# A minibinder for an Hsp90 ATPase activator homologue

The target is Activator of Hsp90 ATPase homologue 1/2-like C-terminal domain-containing protein.

Target sequence: MNCEIRHSTVIAAAPEVVSAALSEPRQLAHWWTREVSLADDLVRLYWSRQGWRVELSIDAGANHQLVCWRCHDSNMRDTDAWKGTVMRFELRPTSQGTQIDFVQSGYRDSPCKEACARGWRFLLGISLKRYVETGEGAPSADMGMSEALEQHPHSAR

Starting binder sequence: NRSNFTPGELRARERRRRRIRENIREMREFKEEMEELREQVKRLLKASDDGQWRDTLRDQIEELEEIIRITERFIAENLEALKQ

Predicted structure:
């Protein structure tokens, strides 16, 4: 698996607050997508305009040091590339709040590097951070930002 | 109104203000990167003659513009918070 996405950010809140924002379906709706449901112990997320879905199981450690998302099904970006991937959030207290070290891994046949990395920078570094620190995020932003450059490198000038 | 703060309150206020300034810097950097990417996609659009591909490029420009607007709104809110 050669396609990993990593991101680190600091959120001015305690680890238990950050862990809850990453694991409770009602909280995901405030920073990732507004369309979140829970069915059969799986969290389902939708982007109705694009017709995309993601289905996750979420495990949050009792000591608030780790949250893990496992993707069981997805047509995100009209591929199955997310299916079977794992998103790992390591949480560490600091003097400024909680540092999150994020890794998404396990991709198959996906040219996801730059576009996915930009998406997670926005979602984790801006939307999640603002939601936790102020109560208002920016859910339902399109995660597909500017794939065109990755699909047509000879057209990029 | 500095005369209304204890020394501990002044230190706490400065830590909060430093954090807010760091958030603004990070958001401005991200916004600049998205603006550069928007311009690159616009150049691809000008060079493209395939109608379906042009529609895809227009959609991506709109997405970038929305992310830029959201980031600008968050920057403005952090700037307002520095007045307090």
């Amino acid at each position: 698996m050669n396609c990993e996405i990593r991101h680190s950010t600091v959120i001015a809140a305690a680890p238990e607050v950050v862990s809850a924002a990453l694991s409770e379906p009602r909280q995901l709706a405030h920073w990732w997508t507004r369309e979140v449901s829970l069915a059969d112990d799986l969290v389902r997320l939708y982007w109705s305009r694009q017709g995309w879905r993601v289905e996750l199981s979420i495990d949050a450690g009792a000591n608030h040091q780790l949250v893990c998302w496992r993707c069981h099904d997805s047509n995100m970006r009209d591929t199955d590339a997310w299916k079977g991937t794992v998103m790992r959030f390591e949480l560490r207290p600091t003097s400024q709040g909680t540092q999150i070290d994020f890794v998404q891994s396990g991709y198959r046949d996906s040219p996801c590097k730059e576009a996915c990395a930009r998406g997670w920078r926005f979602l984790l570094g801006i939307s999640l951070k603002r939601y936790v620190e102020t109560g208002e995020g920016a859910p339902s932003a399109d995660m597909g930002m500017s794939e065109a450059l990755e699909q047509h490198p000879h057209s990029a000038r | 109104n500095r005369s209304n703060f204890t020394p501990g309150e002044l230190r706490a206020r400065e830590r909060r203000r430093r954090r807010i300034r760091e958030n603004i810097r990070e958001m401005r950097e991200f916004k600049e990167e998205m603006e550069e990417l928007r311009e690159q996609v616009k150049r691809l659009l000008k060079a493209s003659d395939d109608g379906q591909w042009r529609d895809t490029l227009r959609d991506q420009i709109e997405e970038l513009e929305e992310i830029i607007r959201i980031t600008e709104r968050f920057i403005a809110e952090n700037l307002e918070a520095l007045k307090q």

Every structure and ranking here is a computed prediction, and none comes from an experiment.

## The helical face around target F122 and I126

Round 1 mutates the starting binder with R43→V/F74→W. How does it fare?

It ranks worse, so the start remains the baseline. Binder position 43, on helix 1, makes no lasting contact either way. On helix 2, F74 rests against target I126, R130 and A138, and tryptophan keeps these partners while adding S127 and G137. The larger ring may fit less comfortably, but the contacts alone do not explain the decline.

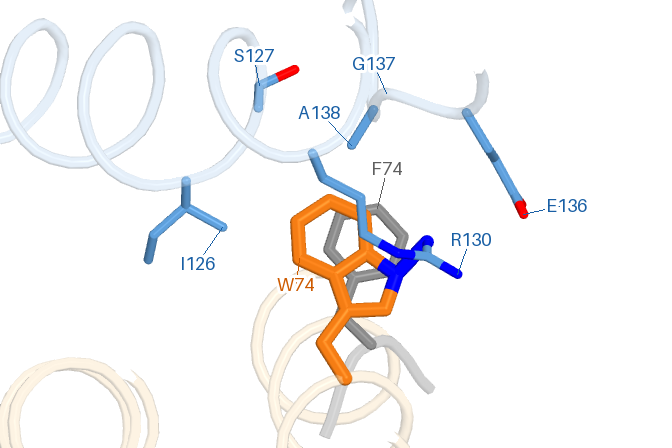
F74→W, with the old side chain gray, the new one orange, and target residues including I126, R130 and A138 blue. Throughout, dashed lines are the polar contacts of just the one model drawn; some don't hold up in repeat predictions, and the text doesn't count them.

What happens with F30→E/Q40→R/L44→M/E77→N in round 2?

The design ranks far worse and cannot be placed reliably on the target. In the baseline, F30 lies against target R121, F122 and I126, binder Q40 and L44 meet target L149, and binder E77 forms a salt bridge with target R130. A charge on the hydrophobic patch beneath F30 is a plausible cause, though it is only one of four changes.

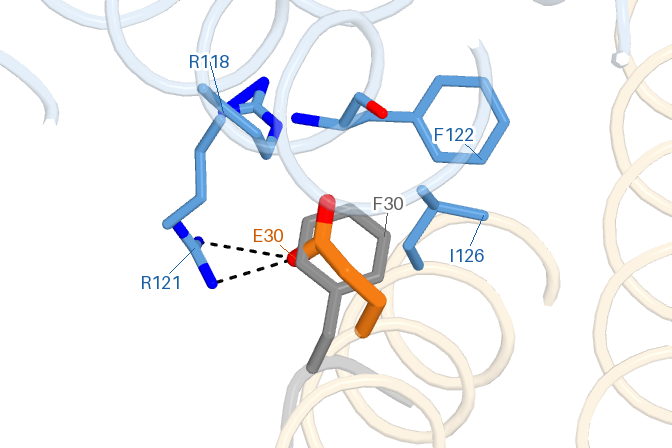
F30→E beside target R118, R121, F122 and I126.

Round 3 brings Q60→H/I67→V/T71→L/E77→Q, all on helix 2. Where does it rank?

It ranks better, and all four mutations enter the baseline. H60 rests on target A148, whose backbone the glutamine hydrogen-bonds. V67 keeps target F122 but gives up M145. L71 settles against target I126, which threonine only grazes, and Q77 replaces the salt bridge to target R130 with a hydrogen bond. Binder L44 and W53 lose contact with target A148. Better hydrophobic cover of I126 may help, but no single mutation can take the credit.

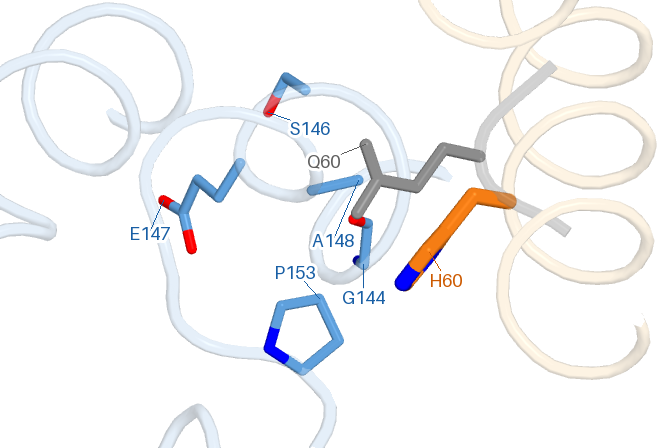
Q60→H near target S146, E147 and A148.

How does round 4, Q52→F/E63→L/E65→N/F74→Q, compare with the baseline?

It ranks far worse, with no dependable binding position. Binder Q52 and E65 have no stable contacts to lose, whereas E63 hydrogen-bonds to target Q50 and binder F74 covers target I126, R130 and A138. Trading that ring for a polar amide could leave the hydrophobic patch poorly covered.

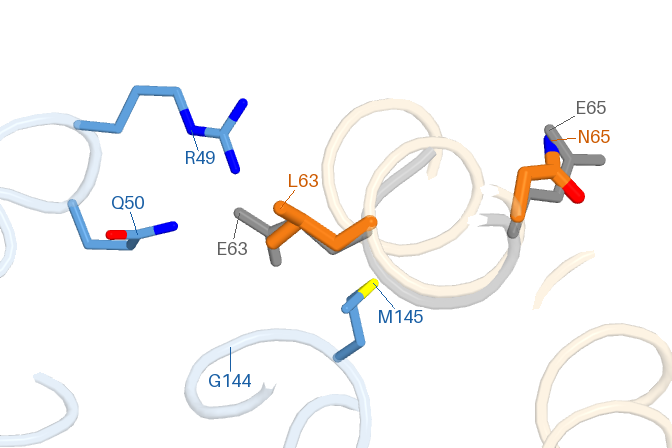
E63→L/E65→N, overlaid on the earlier design's pose, near target R49, Q50 and M145.

What follows from R19→K/E63→D/L64→Y/L71→K in round 5?

This variant ranks far worse, and its placement is uncertain. Baseline R19 touches target A12, and E63 bonds to target Q50. The two leucines meet nonpolar partners, L64 with target M145 and L71 with target I126. A bulky tyrosine or a charged lysine may suit those surfaces poorly.

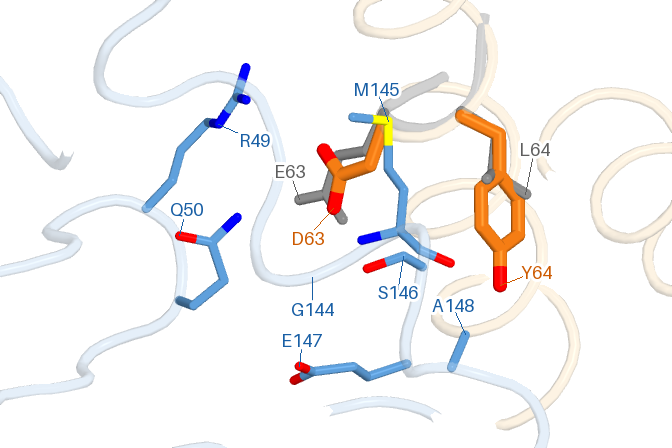
E63→D/L64→Y, overlaid on the earlier design's pose, near target Q50, M145 and A148.

Round 6 pairs F30→D/N78→Q. What is the result?

The pair ranks far worse. Binder F30 spans target R118, R121, F122 and I126, while aspartate forms a salt bridge with R121 and retains only I126 of the rest. Position 78 still just brushes target R130. New contacts appear with target S155 and E136, but binder E26 loses its salt bridge to target K129. An ion pair seems a poor substitute for the broad aromatic face.

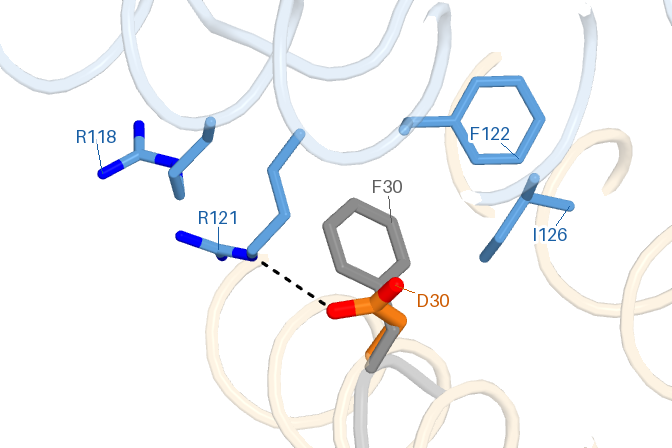
F30→D among target R118, R121, F122 and I126.

## The target's loops and the neighbouring helices

Where does W53→V/E63→V leave the design in round 7?

It ranks worse. Binder W53, early in helix 2, reaches target H154, while valine finds no lasting partner. V63 exchanges the hydrogen bond to target Q50 for contact with target M143, and binder E26 again parts from target K129. The lost reach of tryptophan may matter, although the two effects cannot be separated.

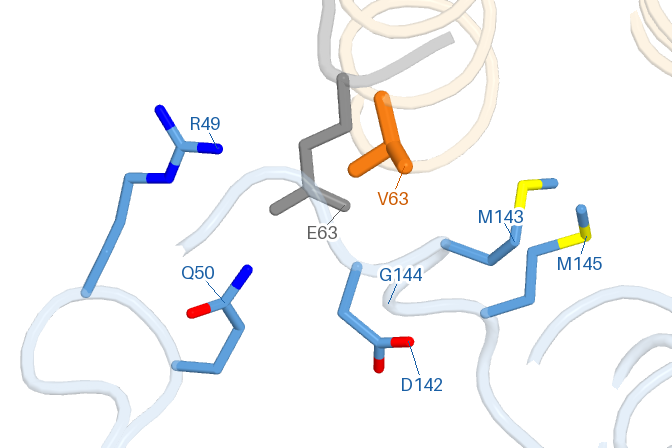
E63→V near target Q50, D142 and M143.

What does N23→W/F30→Q/W53→Q/R73→N do in round 8?

The combination ranks far worse and yields no trustworthy arrangement. It removes the rings that meet target F122 and H154, along with binder R73's salt bridge to target E136. It also adds bulk where N23 skims target K129 and E133. Glutamine is neutral, so if position 30 is responsible, losing the ring may be harmful even without adding a charge.

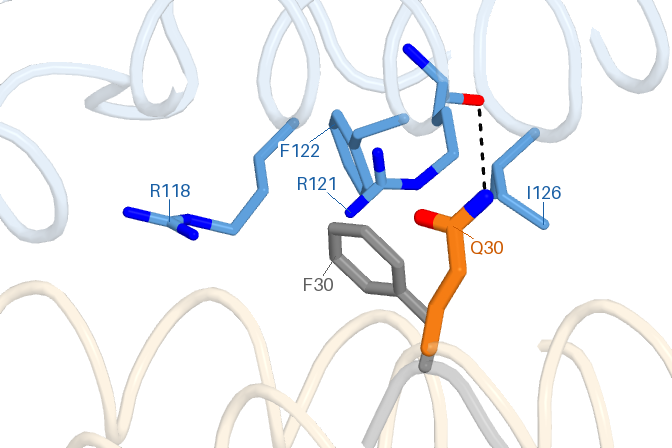
F30→Q with target R118, R121, F122 and I126.

Round 9 introduces E62→D/E63→D/L71→H/Q77→M. How does it rank?

It ranks far worse, with a placement too uncertain to show new contacts. Baseline E63 and Q77 hydrogen-bond to target Q50 and R130 respectively. Aspartate may be too short for the first bond, and methionine lacks the amide for the second. As in round 5, a more polar residue also replaces the leucine facing target I126.

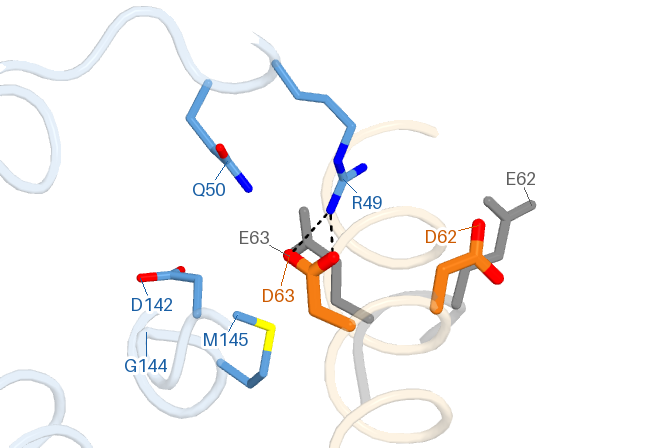
E62→D/E63→D near target R49, Q50 and D142.

And R19→K/W53→T, in round 10?

This pair ranks far worse. Binder R19 leans on target A12, but lysine only grazes A12 and E133. T53 touches target H152 in place of H154, and the bridge from binder E26 to target K129 disappears. Smaller side chains may loosen both ends of the interface, though their shares are unknown.

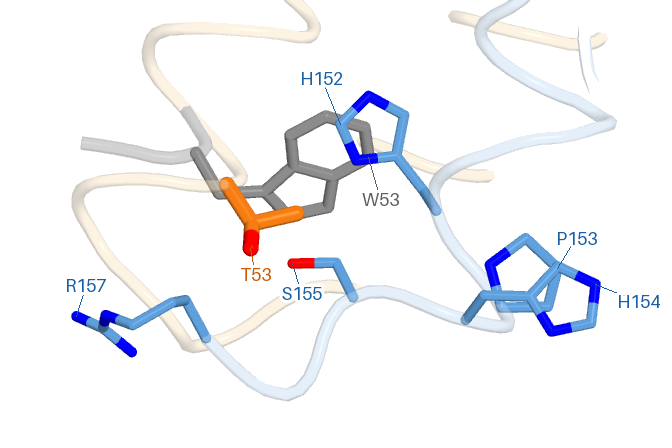
W53→T beside target H152, P153 and H154.

How does the design respond to F30→Y/Q40→I/W53→N/R73→N in round 11?

It ranks worse. Y30 keeps target R121, F122 and I126 and hydrogen-bonds to the backbone of R118. Binder I40 brushes target L149, and L44 gains target H152. However, N53 loses target H154, and N73 cannot form the salt bridge to target E136. The decline is milder than in the other rounds that replace F30, consistent with a preference for an aromatic ring there.

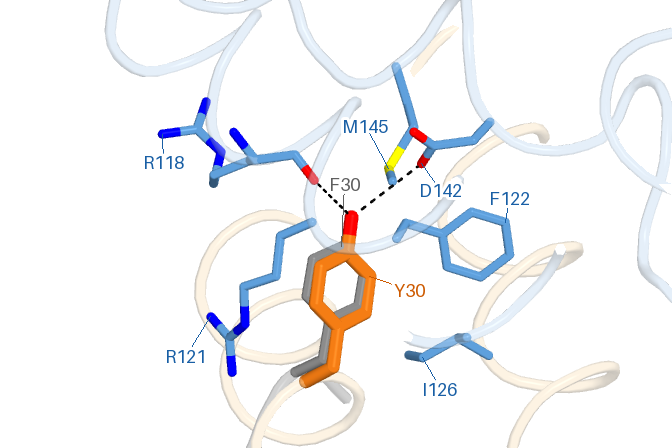
F30→Y against target R118, R121, F122 and I126.

Round 12 makes E63→T/E66→Y. What comes of it?

The variant ranks far worse. T63 gives up the hydrogen bond to target Q50 and touches M143. Y66 lies on target A141, whereas glutamate skims target R49, and binder H60 gains target S146. Removing two acids near that arginine might be costly, but the contacts do not account for so large a drop.

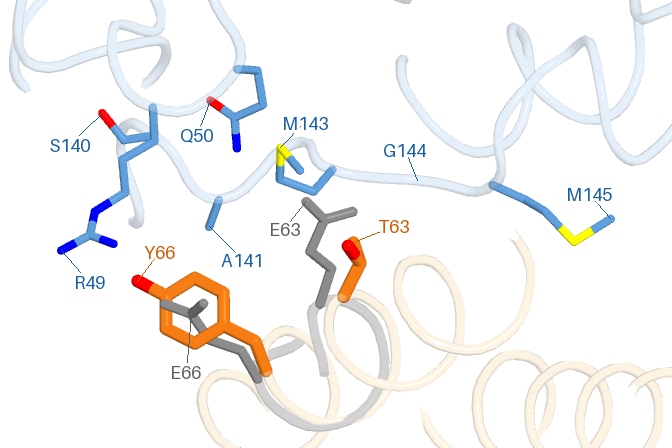
E63→T/E66→Y near target R49, Q50, A141 and M143.

## The polar rim and the centre of the interface

What is the effect of D50→T/N78→K in round 13?

It ranks far worse. Binder D50, in the loop between the helices, has a faint contact with target H154 that threonine loses. K78, like asparagine, hardly reaches target R130, and binder E26 loses its bridge to target K129. Repulsion between lysine and R130 is possible, but the direct contacts change too little to settle the cause.

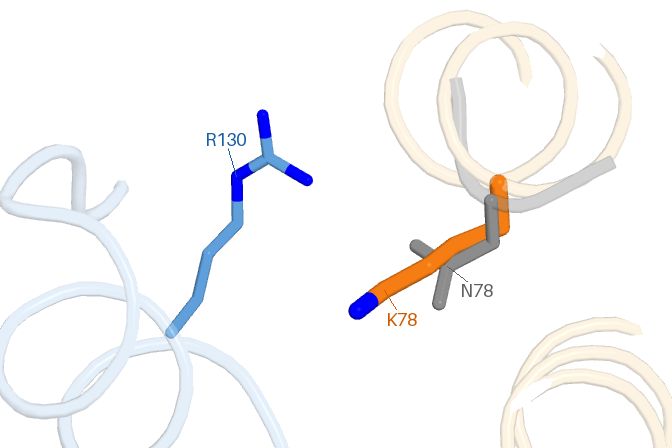
N78→K beside target R130.

Round 14 combines N23→Q/E63→V/E66→H/Q77→Y. Where does it land?

It ranks about the same, and the baseline stands. Q23 rests on target K129 and hydrogen-bonds to E133. V63 trades target Q50 for D142 and M143, H66 has no stable partner, and Y77 lies against target R130 without the earlier hydrogen bond. Binder H60, E62 and N78 gain polar contacts with target S146, R49 and R130 respectively. Gains and losses may cancel, and the bond to Q50 appears dispensable in this setting.

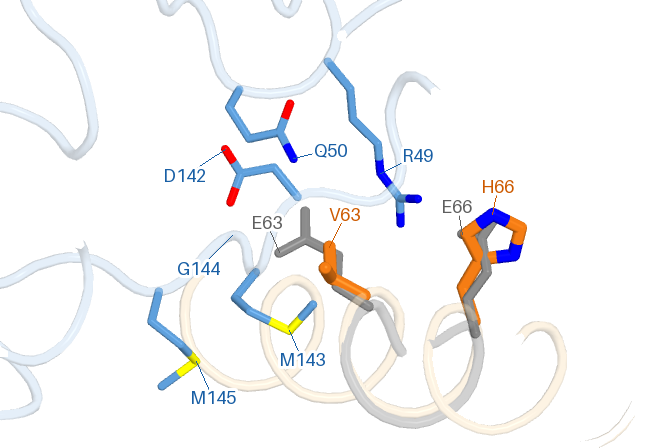
E63→V/E66→H near target R49, Q50, D142 and M143.

How does W53→R/E66→V/V67→F/Q77→Y fare in round 15?

It ranks far worse, and the binder moves on the target. R53 and V66 hold no lasting contacts, giving up target H154 and a faint touch on R49. Y77 again lies on target R130, and binder E26 separates from target K129. F67 meets target F122 just as valine does, so its extra bulk gains no partner and may help displace the helix.

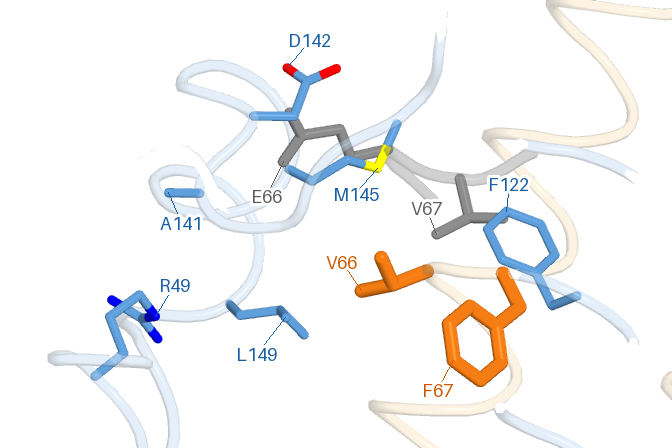
V67→F/E66→V with target R49, F122, A141 and M145.

What about M34→Q/D50→T in round 16?

The pair ranks far worse. Binder M34, on helix 1, lies along target R118, and glutamine loses that contact. T50 again drops the light touch on target H154, the binder shifts, and its E26 bridge to target K129 breaks. Methionine may steady the helix against the arginine's aliphatic stem, but D50→T also appears in round 13 and could contribute to both declines.

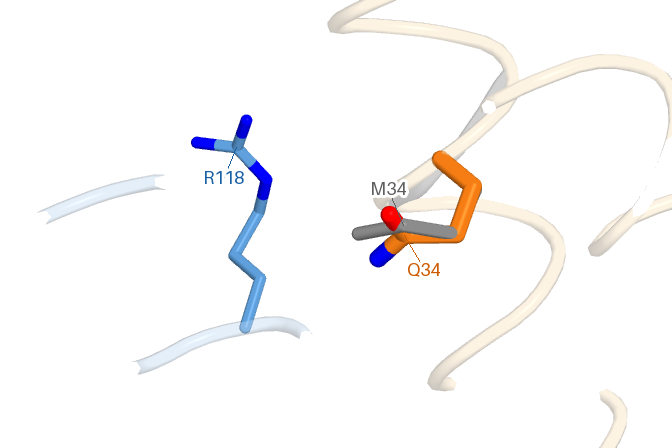
M34→Q beside target R118, with the old binder overlaid on the new pose.

Round 17 tries Q40→V/V67→W. How does it compare?

It ranks far worse. V40 grazes target H154, where glutamine has no steady partner. W67 keeps target F122, adds A141, D142 and M143, and hydrogen-bonds to the A141 backbone. Binder Q77 gains a bond to target E136, while E26 loses target K129. Together with round 15, this suggests that a large ring at position 67 disturbs the overall fit even when it touches more of the target.

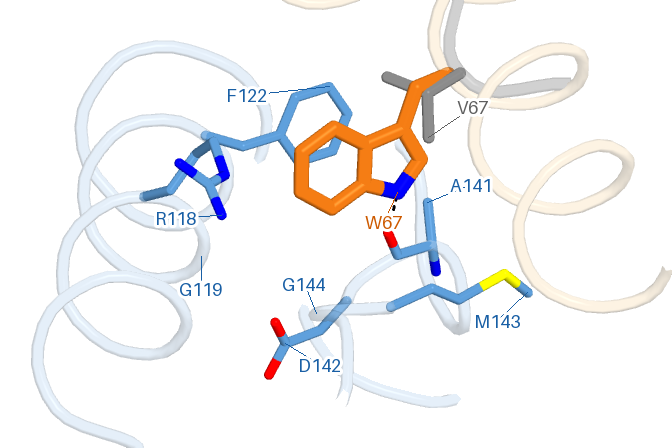
V67→W among target F122, A141, D142 and M143.

What does R73→K/N78→D bring in round 18?

It ranks better and becomes the baseline. K73 preserves the salt bridge to target E136, and D78 turns a glancing contact with target R130 into another salt bridge. Binder F74 now also touches target E136, and Q77 hydrogen-bonds to it. Charge pairing at position 78 is a reasonable explanation, given the poorer rounds with glutamine or lysine there, but it is not isolated from R73→K.

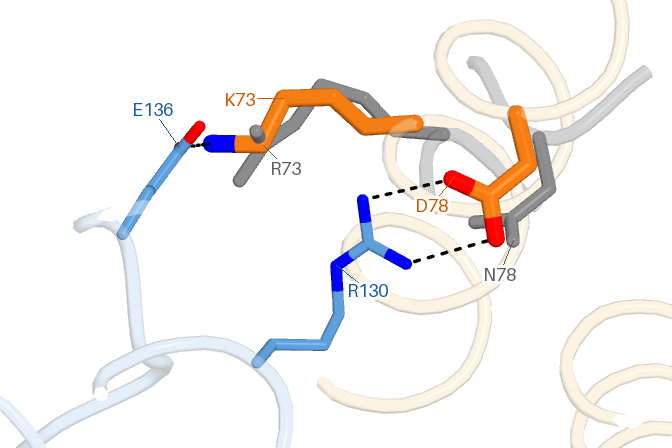
R73→K/N78→D with target R130 and E136.

## The whole interface

The best design carries Q60→H/I67→V/T71→L/E77→Q from round 3 and R73→K/N78→D from round 18. It ranks far better than the start, and its interface is predicted with confidence.

Final binder sequence: NRSNFTPGELRARERRRRRIRENIREMREFKEEMEELREQVKRLLKASDDGQWRDTLRDHIEELEEVIRILEKFIAQDLEALKQ

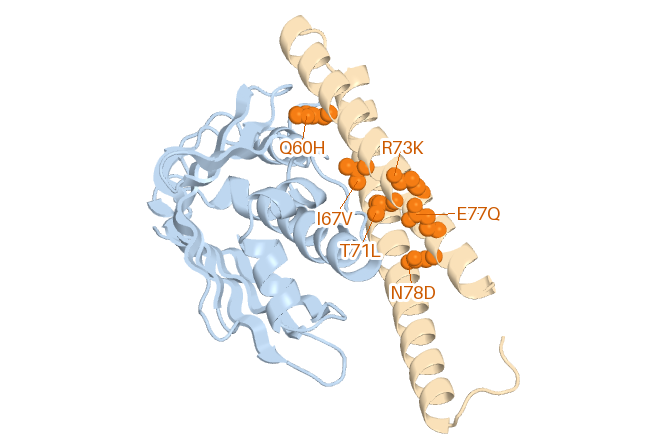
The final complex, with the target pale blue, the binder pale orange, and side chains that differ from the start as orange spheres.

The predictions favor a hydrophobic centre over target F122 and I126, built from phenylalanines at binder positions 30 and 74, leucine at 71 and a compact aliphatic residue at 67. Beside it, binder M34 meets target R118, while binder L37, V41, L44 and L64 cover target M145 and L149. Binder W53 and H60 extend the interface to target A148, with the tryptophan also reaching H152.

Around the rim, they favor complementary charges: binder R19, E26, E33, K73 and D78 pair with target E133, K129, R121, E136 and R130 respectively. Binder Q77 adds hydrogen bonds to the last two.

Because every round changes several residues, the rules for single positions remain inferences. The predictions argue against charged or amide side chains in the hydrophobic centre, large rings at binder position 67, replacing W53, and changes that pull E26 away from target K129. Extra contacts alone do not ensure a better predicted fit.